A strand on a protein's surface poses a double chemical problem: its polar backbone groups need hydrogen-bond partners, while its aromatic side chains favor nonpolar cover. Our target, an archaeal bacteriocin-protection protein of the YdeI/OmpD-associated family, offers such a strand, with charged residues close by. All structures and effects on binding here are a computer model's estimates, and none has been measured.

Target sequence: MDKRVSKALQFTTRKAWRRWLERNHASKKEVLLILYKREPKTGTFSNLDAIEEALCFGWIDGWFRPLDSERKVQRYTPRRKGSSWSDYNIARAWKLLGEKKMTPAGRAKLPADALSVWKEHRPTVLEVIPQNRAIRFAEERIDYLSKVARPALTP

Starting minibinder, 77 residues: MSLTEAQKKIKLLLEAAIAFLEEGDVDAFFRLVTEAYYVYADATDSETWFPNPRSLDGVAKSPEEYAEIIRDILLRR

Co-folded model of the target and the binder:
């Protein structure tokens, strides 16, 4: 048993998680969050919510482990300087910039060329939207495949 | 679920994840790889920490390399 798991935090709202980041993003080196393994159907605090708020402060989801049948422990840490950014995370950051949720700490971690693209192409914020649509489309396809694959995987 | 049944489910999940990755759907890839981890962990009672497919720092240089590493871990005999 990992002793650090006993110190894990569980937030019930996106706002509470953002408030923790506001107070701690510059001084803490990590936090462990208790989250659900799979997204609940209700409008509860989701893994995507946690990822987006972390991105706003230059933090990133790291390693994770199962906690019980329903939940996991997810490590969050500041993003290292010079870390690689996937196109997925850049598109997510562009969404958050358009929503005016990115803090200066989050902007400082964004690759300079990605930030320049967003600033320069005000109409092309709509071009970023196709990538955001791809992300939403991916979520719908995952849900569809999970429903289709579930019958195929049971006896 | 038996280990053999879990391995079949993991294989199907990873095949679907790779199909999404080939279509450029990286989020679908990561979600399905994560589900495969949970099937593996449940079948083996593992409490081991797993690398996050969304964060490649210190794990892999690309989603493709990550997929190879994870396939080796989850489907190792």
């Amino acid at each position: 048993m990992d002793k650090r798991v006993s110190k894990a935090l569980q937030f019930t709202t996106r706002k509470a998680w953002r408030r923790w980041l506001e107070r701690n993003h510059a001084s803490k080196k990590e936090v462990l969050l208790i989250l659900y393994k799979r997204e609940p159907k209700t409008g509860t605090f989701s893994n995507l919510d946690a990822i987006e708020e972390a991105l706003c402060f230059g933090w990133i989801d790291g390693w994770f482990r199962p906690l019980d049948s329903e939940r996991k422990v997810q490590r969050y840490t500041p993003r290292r300087k010079g870390s690689s950014w996937s196109d997925y995370n850049i598109a997510r950051a562009w969404k958050l910039l358009g929503e005016k949720k990115m803090t200066p700490a989050g902007r400082a971690k964004l690759p300079a060329d990605a930030l320049s693209v967003w600033k320069e192409h005000r109409p092309t914020v709509l071009e970023v939207i196709p990538q955001n649509r791809a992300i939403r489309f991916a979520e719908e396809r995952i849900d569809y495949l999970s429903k289709v694959a579930r019958p195929a995987l049971t006896p | 679920m038996s280990l053999t049944e879990a391995q079949k489910k993991i294989k199907l999940l990873l095949e679907a994840a790779i199909a999404f990755l080939e279509e450029g759907d990286v989020d679908a890839f990561f979600r399905l790889v994560t589900e495969a981890y949970y099937v593996y962990a449940d079948a083996t009672d593992s409490e081991t920490w797993f690398p996050n497919p969304r964060s490649l720092d210190g794990v892999a240089k690309s989603p493709e390399e990550y997929a190879e590493i994870i396939r080796d871990i989850l489907l190792r005999r």

The binder has three helices, with a long loop between the second and third. This loop lies along the target strand running from Ile60 to Pro66, while helix 2 touches the target's Phe64, Lys37 and Arg38. Each trial makes substitutions in the best binder so far, called the parent.

## Trial 1: Phe20Lys + Asp27Glu

The binder's Phe20, in helix 1, grazes target Ile142, and Asp27, in helix 2, grazes target Tyr88. The variant is predicted to bind more tightly than the starting design and becomes the parent. The binder shifts, Glu27 hydrogen-bonds to Tyr88, and Lys20 makes no lasting contact. Glutamate's extra methylene plausibly brings its carboxylate within reach, although neither substitution is tested alone.

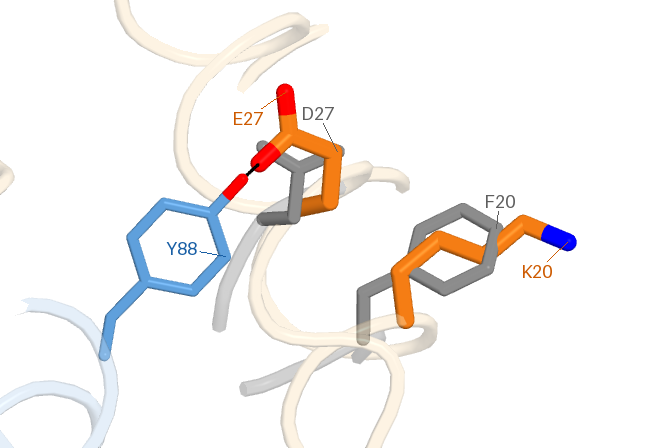
Phe20Lys + Asp27Glu with target Tyr88, the old binder overlaid on the new pose; old side chains are gray, new ones orange and target residues blue. In every panel, a dashed line is a polar contact in that particular model; the text follows the consensus of the predictions, so the two can differ.

## Trial 2: Glu22Asp

Glu22, in the binder's first helix, only brushes target Ile142. With Glu22Asp, the binder appears in the model to bind less tightly, so the parent stays. Asp22 has no stable partner on the target. So marginal a loss explains little; aspartate's poorer fit in helices may contribute.

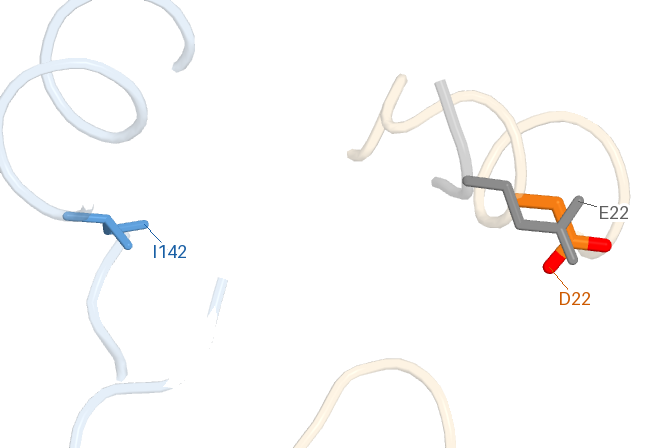
Glu22Asp with target Ile142.

## Trial 3: Phe50Tyr

Phe50, in the binder's loop, forms a backbone-to-backbone hydrogen bond with target Phe64 and rests against Phe64 and Pro66. The prediction for Phe50Tyr against the parent: much weaker. We keep phenylalanine. The model cannot place this variant reliably, so there are no new contacts to read. One possibility is that the added hydroxyl is costly in nonpolar surroundings.

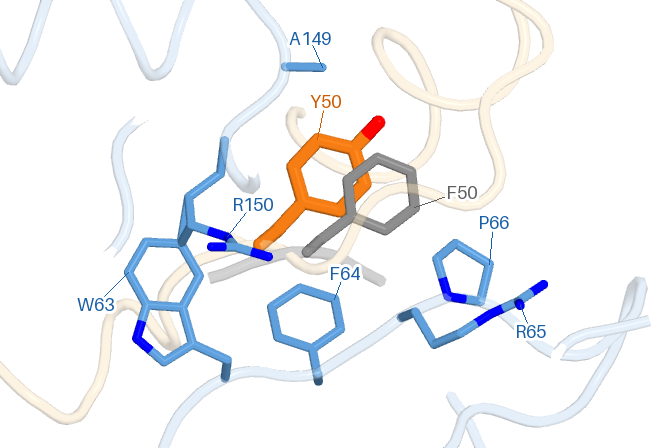
Phe50Tyr with target Trp63, Phe64, Arg65 and Pro66.

## Trial 4: Gly58His

The binder's loop residue Gly58 lightly touches the target strand from Ile60 to Trp63. The Gly58His complex is predicted to be tighter than the parent's, and the substitution carries forward. His58 lies against target Ile60 and hydrogen-bonds to target Thr77, while binder Asp57 gains contact with target Ser84. Histidine probably suits this spot because its ring supplies both a flat packing face and polar nitrogens where glycine has no side chain.

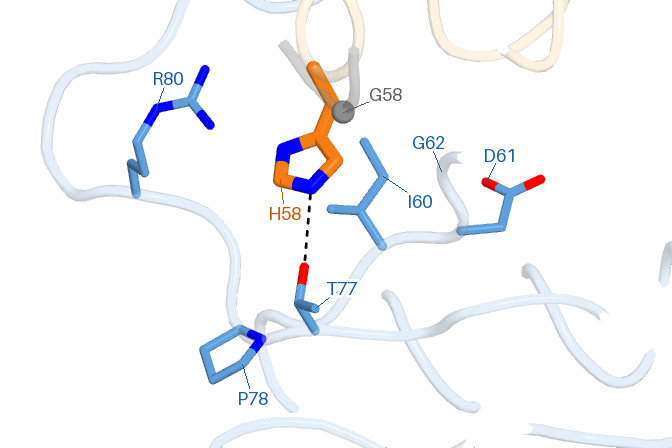
Gly58His with target Ile60, Asp61, Gly62 and Thr77.

## Trial 5: Phe30Glu + Phe50Tyr

Binder Phe30, in helix 2, has no persistent target contact here; Phe50 bonds to the backbone of target Phe64 and packs against that residue. With this pair, modelled binding is far weaker, and the parent stands. The binder shifts, and Glu30 finds no partner. Tyr50 keeps the backbone bond and touches target Phe64 and Pro66, so its contacts do not explain the drop.

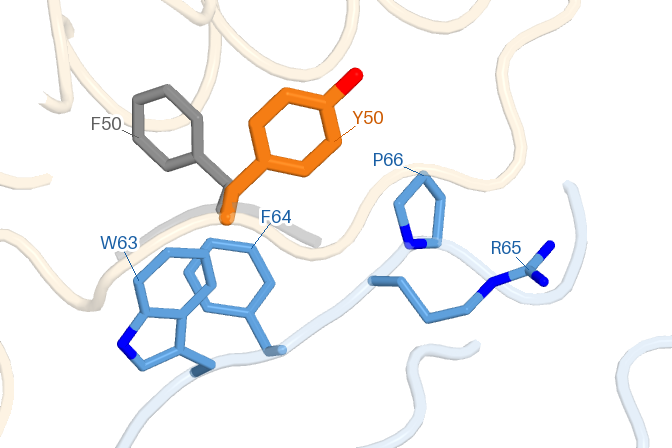
Phe50Tyr with target Trp63 through Pro66.

## Trial 6: Ser55Thr + Leu75Val

Ser55, in the binder's loop, touches target Ile60 and hydrogen-bonds to both the backbone and side chain of target Asp61. Binder Leu75, in helix 3, grazes target Leu153. Against the parent, the computed verdict is much weaker, and neither is kept. Both new residues lose touch with the target, the binder shifts, and its Asp57 loses a salt bridge to target Arg79. Threonine's extra methyl may crowd a snug polar site, but Leu75Val could share the blame.

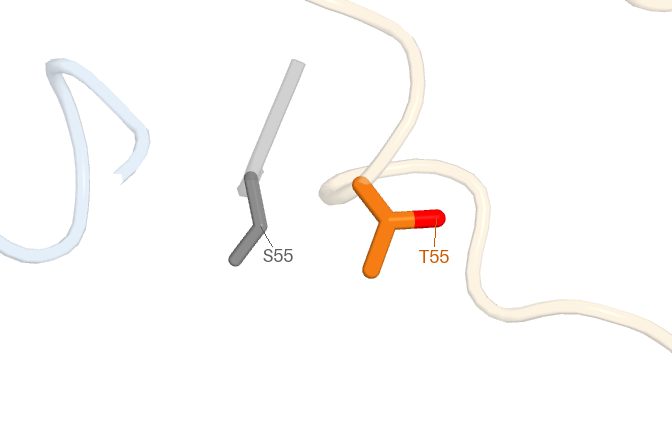
Ser55Thr, with the old binder overlaid on the new pose.

## Trial 7: Asp57Glu + Leu75Val

The binder's loop residue Asp57 forms a salt bridge with Arg79 and touches Ser84 and Trp85, all in a target loop. Binder Leu75 skims target Leu153. This variant is expected to bind far less tightly than the parent and is dropped. The binder adopts a different pose, with neither new residue in steady contact. This pair alone cannot tell us which substitution is responsible.

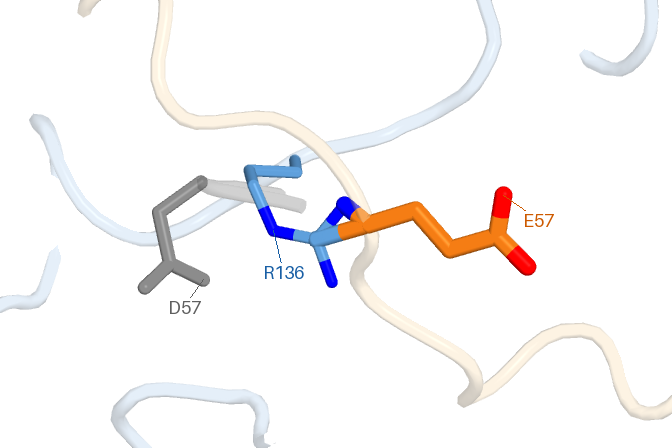
Asp57Glu with target Arg136, the old binder overlaid on the new pose.

## Trial 8: Val59Asn

Val59, in the binder's loop, sits against target Gly62 and Trp63. With Val59Asn, predicted binding falls sharply, so valine stays. Asn59 keeps Trp63 but loses Gly62, and the binder shifts, gaining contacts with target Leu153 and Arg141 that evidently do not compensate. A polar amide is probably a poor replacement for a hydrocarbon beside the tryptophan ring.

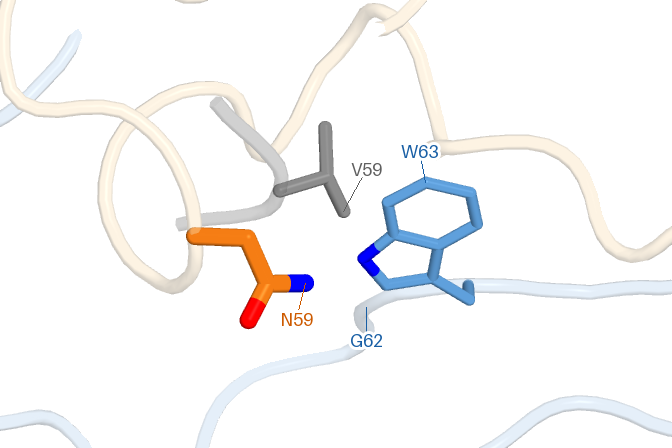
Val59Asn with target Gly62 and Trp63.

## Trial 9: Asp57Glu

Here the only change is at binder Asp57, the partner of target Arg79, Ser84 and Trp85. Compared with the parent, Asp57Glu is computed to be much weaker and is set aside. Glu57 loses the salt bridge and merely brushes target Ser86 and Tyr88. In the shifted pose, binder Asn52 also loses its backbone bond to target Gly62. The charge is unchanged, so length is the likely problem, and this substitution could by itself account for trial 7.

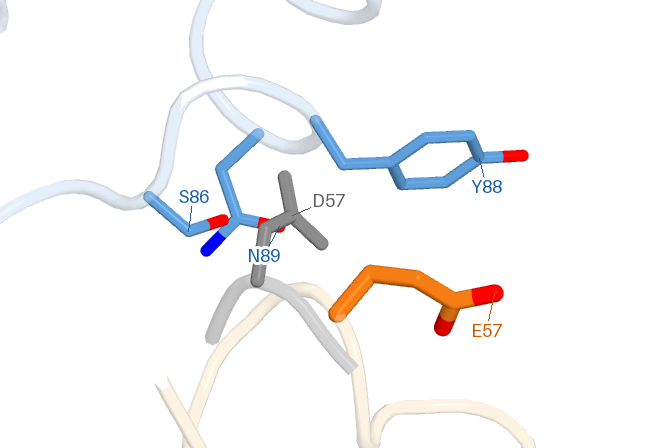
Asp57Glu with target Ser86, Tyr88 and Asn89, the old binder overlaid on the new pose.

## Trial 10: Ile18Val + Glu64Tyr

Binder Ile18, in helix 1, grazes target Ile142 and Arg150; binder Glu64, in helix 3, grazes target Tyr144. The variant's complex is predicted to be far looser, leaving the parent in place. Neither new residue holds a target contact. The binder moves, and its Asn52 and Ser55 lose contacts along the target strand. Altered packing of the binder's helices might displace the loop, but the cause is unclear.

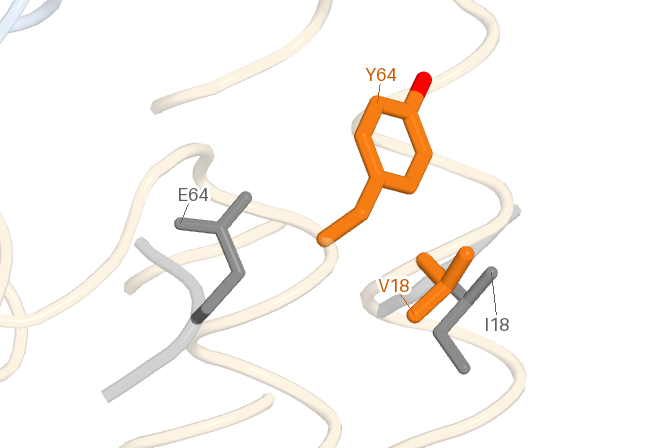
Ile18Val + Glu64Tyr, with the old binder overlaid on the new pose.

## Trial 11: Tyr37Glu + Asp57Leu

Tyr37, in binder helix 2, leans on target Phe64, while binder Asp57 pairs with target Arg79 and touches Ser84 and Trp85. With both replaced, the binder appears in the model to bind far less tightly, and both are discarded. No trustworthy pose emerges. Either change could be costly: one puts charge beside an aromatic ring, and the other removes an arginine's charged partner.

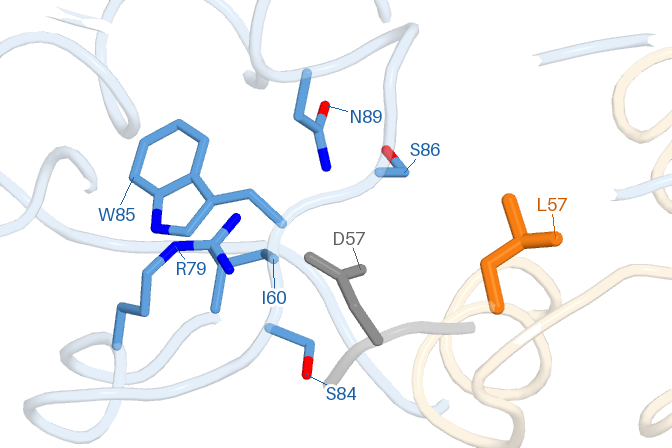
Asp57Leu with target Arg79, Ser84 and Trp85, the variant overlaid on the parent's pose.

## Trial 12: Asn52Val

Asn52, in the binder's loop, hydrogen-bonds to target Asp61 and Gln74, pairs backbones with Gly62 and touches Phe64. The prediction for Asn52Val against the parent: much weaker. Asparagine stays. Val52 touches Gly62 and Phe64 but makes none of those hydrogen bonds, and the shifted binder loses salt bridges to target Arg65 and Arg79. The amide, which both donates and accepts hydrogen bonds, probably helps align the loop.

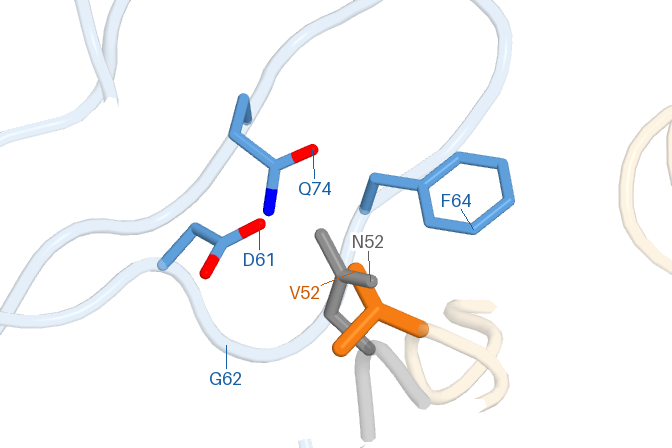
Asn52Val with target Asp61, Gly62, Phe64 and Gln74.

## Trial 13: Arg54Gly

In this parent, the binder's loop residue Arg54 makes only glancing contact with target Asn89. The Arg54Gly variant is predicted to bind about as tightly as the parent, which we retain. Gly54 has no regular target contact. Elsewhere, binder Glu47 loses its salt bridge to target Arg65, while contacts with target Pro66 and Ala152 appear. The arginine side chain seems to contribute little overall.

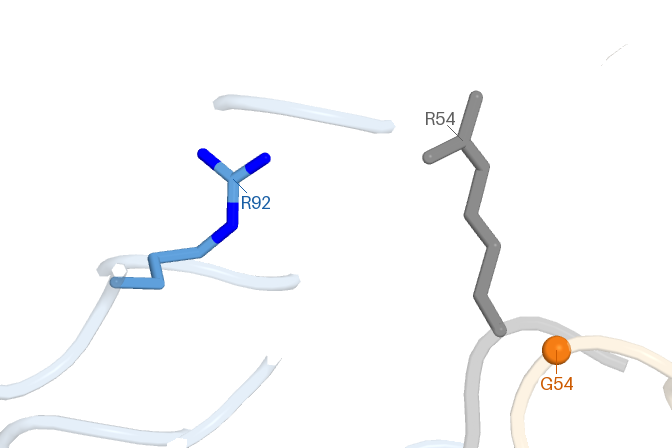
Arg54Gly with target Arg92.

## Trial 14: Leu56Met

Leu56, also in the binder's loop, has no sustained contact with the target. With Leu56Met, modelled binding is tighter, and this variant becomes the parent. Met56 has no sustained contact either, so the interface does not explain the gain. Its flexible, unbranched side chain may let the loop settle more comfortably.

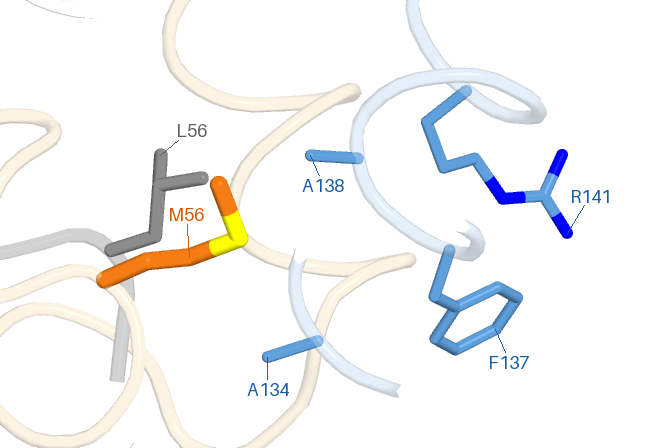
Leu56Met with target Ala134, Phe137, Ala138 and Arg141.

## Trial 15: Asn52Val

In the new parent, binder Asn52 still hydrogen-bonds to target Asp61, Gln74 and the Gly62 backbone, and touches Phe64. Against this parent, Asn52Val is computed to be far weaker and is not kept. Val52 rests on Asp61, Gly62 and Phe64 without hydrogen bonds, and binder Tyr38 and Phe50 lose target Pro66. The same result in two backgrounds suggests that nonpolar packing cannot replace this polar network.

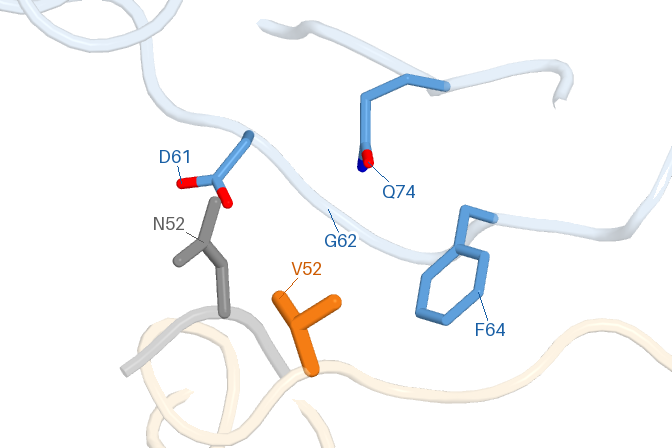
Asn52Val with target Asp61, Gly62, Phe64 and Gln74.

## Trial 16: Thr34Met + Phe50Tyr

Binder Thr34, in helix 2, touches target Phe64; binder Phe50 bonds to that residue's backbone and covers it and Pro66. The variant is expected to bind much less tightly, so the parent remains. Both new residues preserve these contacts, but the binder shifts and its Asn52 loses target Gly62 and Phe64. Extra bulk around Phe64 may displace the loop, though we cannot apportion the effect.

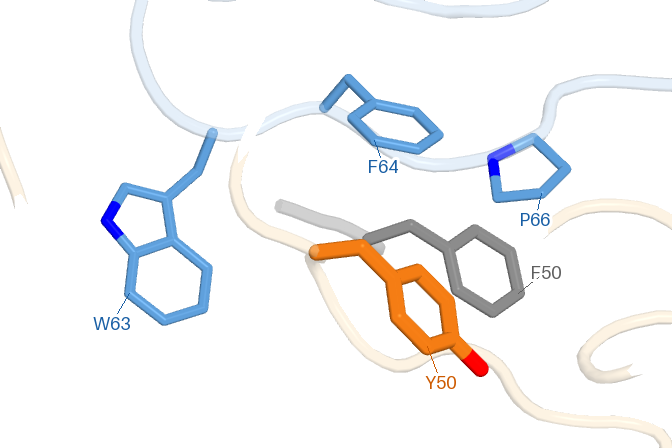
Phe50Tyr with target Trp63, Phe64 and Pro66.

## Trial 17: Leu21Ala + Phe50Tyr

Leu21, in binder helix 1, packs against target Ala138, while binder Phe50 holds its backbone bond to target Phe64 and touches Phe64 and Pro66. With this pair, predicted binding is far weaker, and the parent stays. Ala21 loses its contact, as do binder Glu27 with target Tyr88 and binder Leu75 with target Leu153. Tyr50 keeps phenylalanine's contacts, yet every variant carrying it fares badly. Its hydroxyl is the common suspect, although the contacts reveal no mechanism.

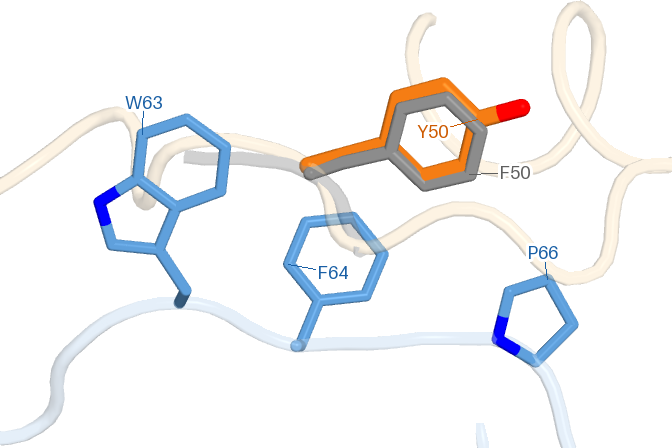
Phe50Tyr with target Trp63, Phe64 and Pro66.

## What the target wants

The best design comes from trial 14 and carries Phe20Lys + Asp27Glu + Leu56Met + Gly58His. It is predicted to bind far more tightly than the start, with a confidently modelled interface.

Final sequence: MSLTEAQKKIKLLLEAAIAKLEEGDVEAFFRLVTEAYYVYADATDSETWFPNPRSMDHVAKSPEEYAEIIRDILLRR

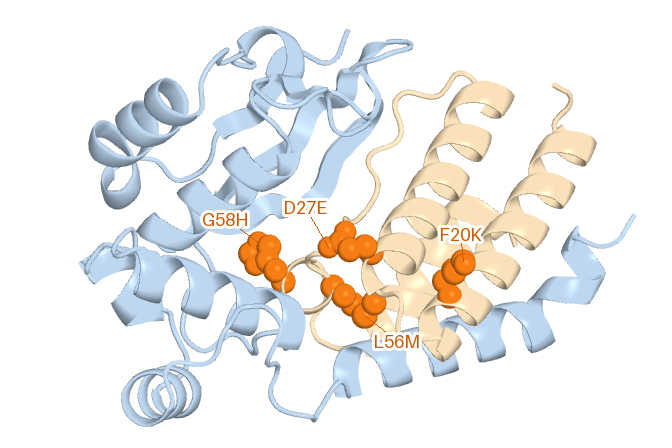
The whole final complex, with the target pale blue, the binder pale orange and side chains that differ from the start as orange spheres.

The predictions favor a binder loop closely fitted to the target strand. Around target Trp63, Phe64 and Pro66, they favor nonpolar cover, notably the binder's Phe50 and Val59. Binder Trp49 also packs broadly here, though it is never varied.

Toward target Asp61, they favor compact hydrogen-bonding side chains: Asn52 and, less certainly, Ser55. Binder Asp57 supplies a short acid for target Arg79, and His58 a polar ring for target Ile60 and Thr77. Glu27 reaches target Tyr88, although it shares credit with Lys20. Methionine is preferred at binder position 56 for unclear reasons, while the Arg54 side chain seems dispensable.

In the binder, the predictions argue against tyrosine at 50, valine at 52, glutamate at 57, asparagine at 59 and, less strongly, aspartate at 22. They favor preserving the loop's size and polarity at its established contacts, where even one added hydroxyl or methylene can be costly.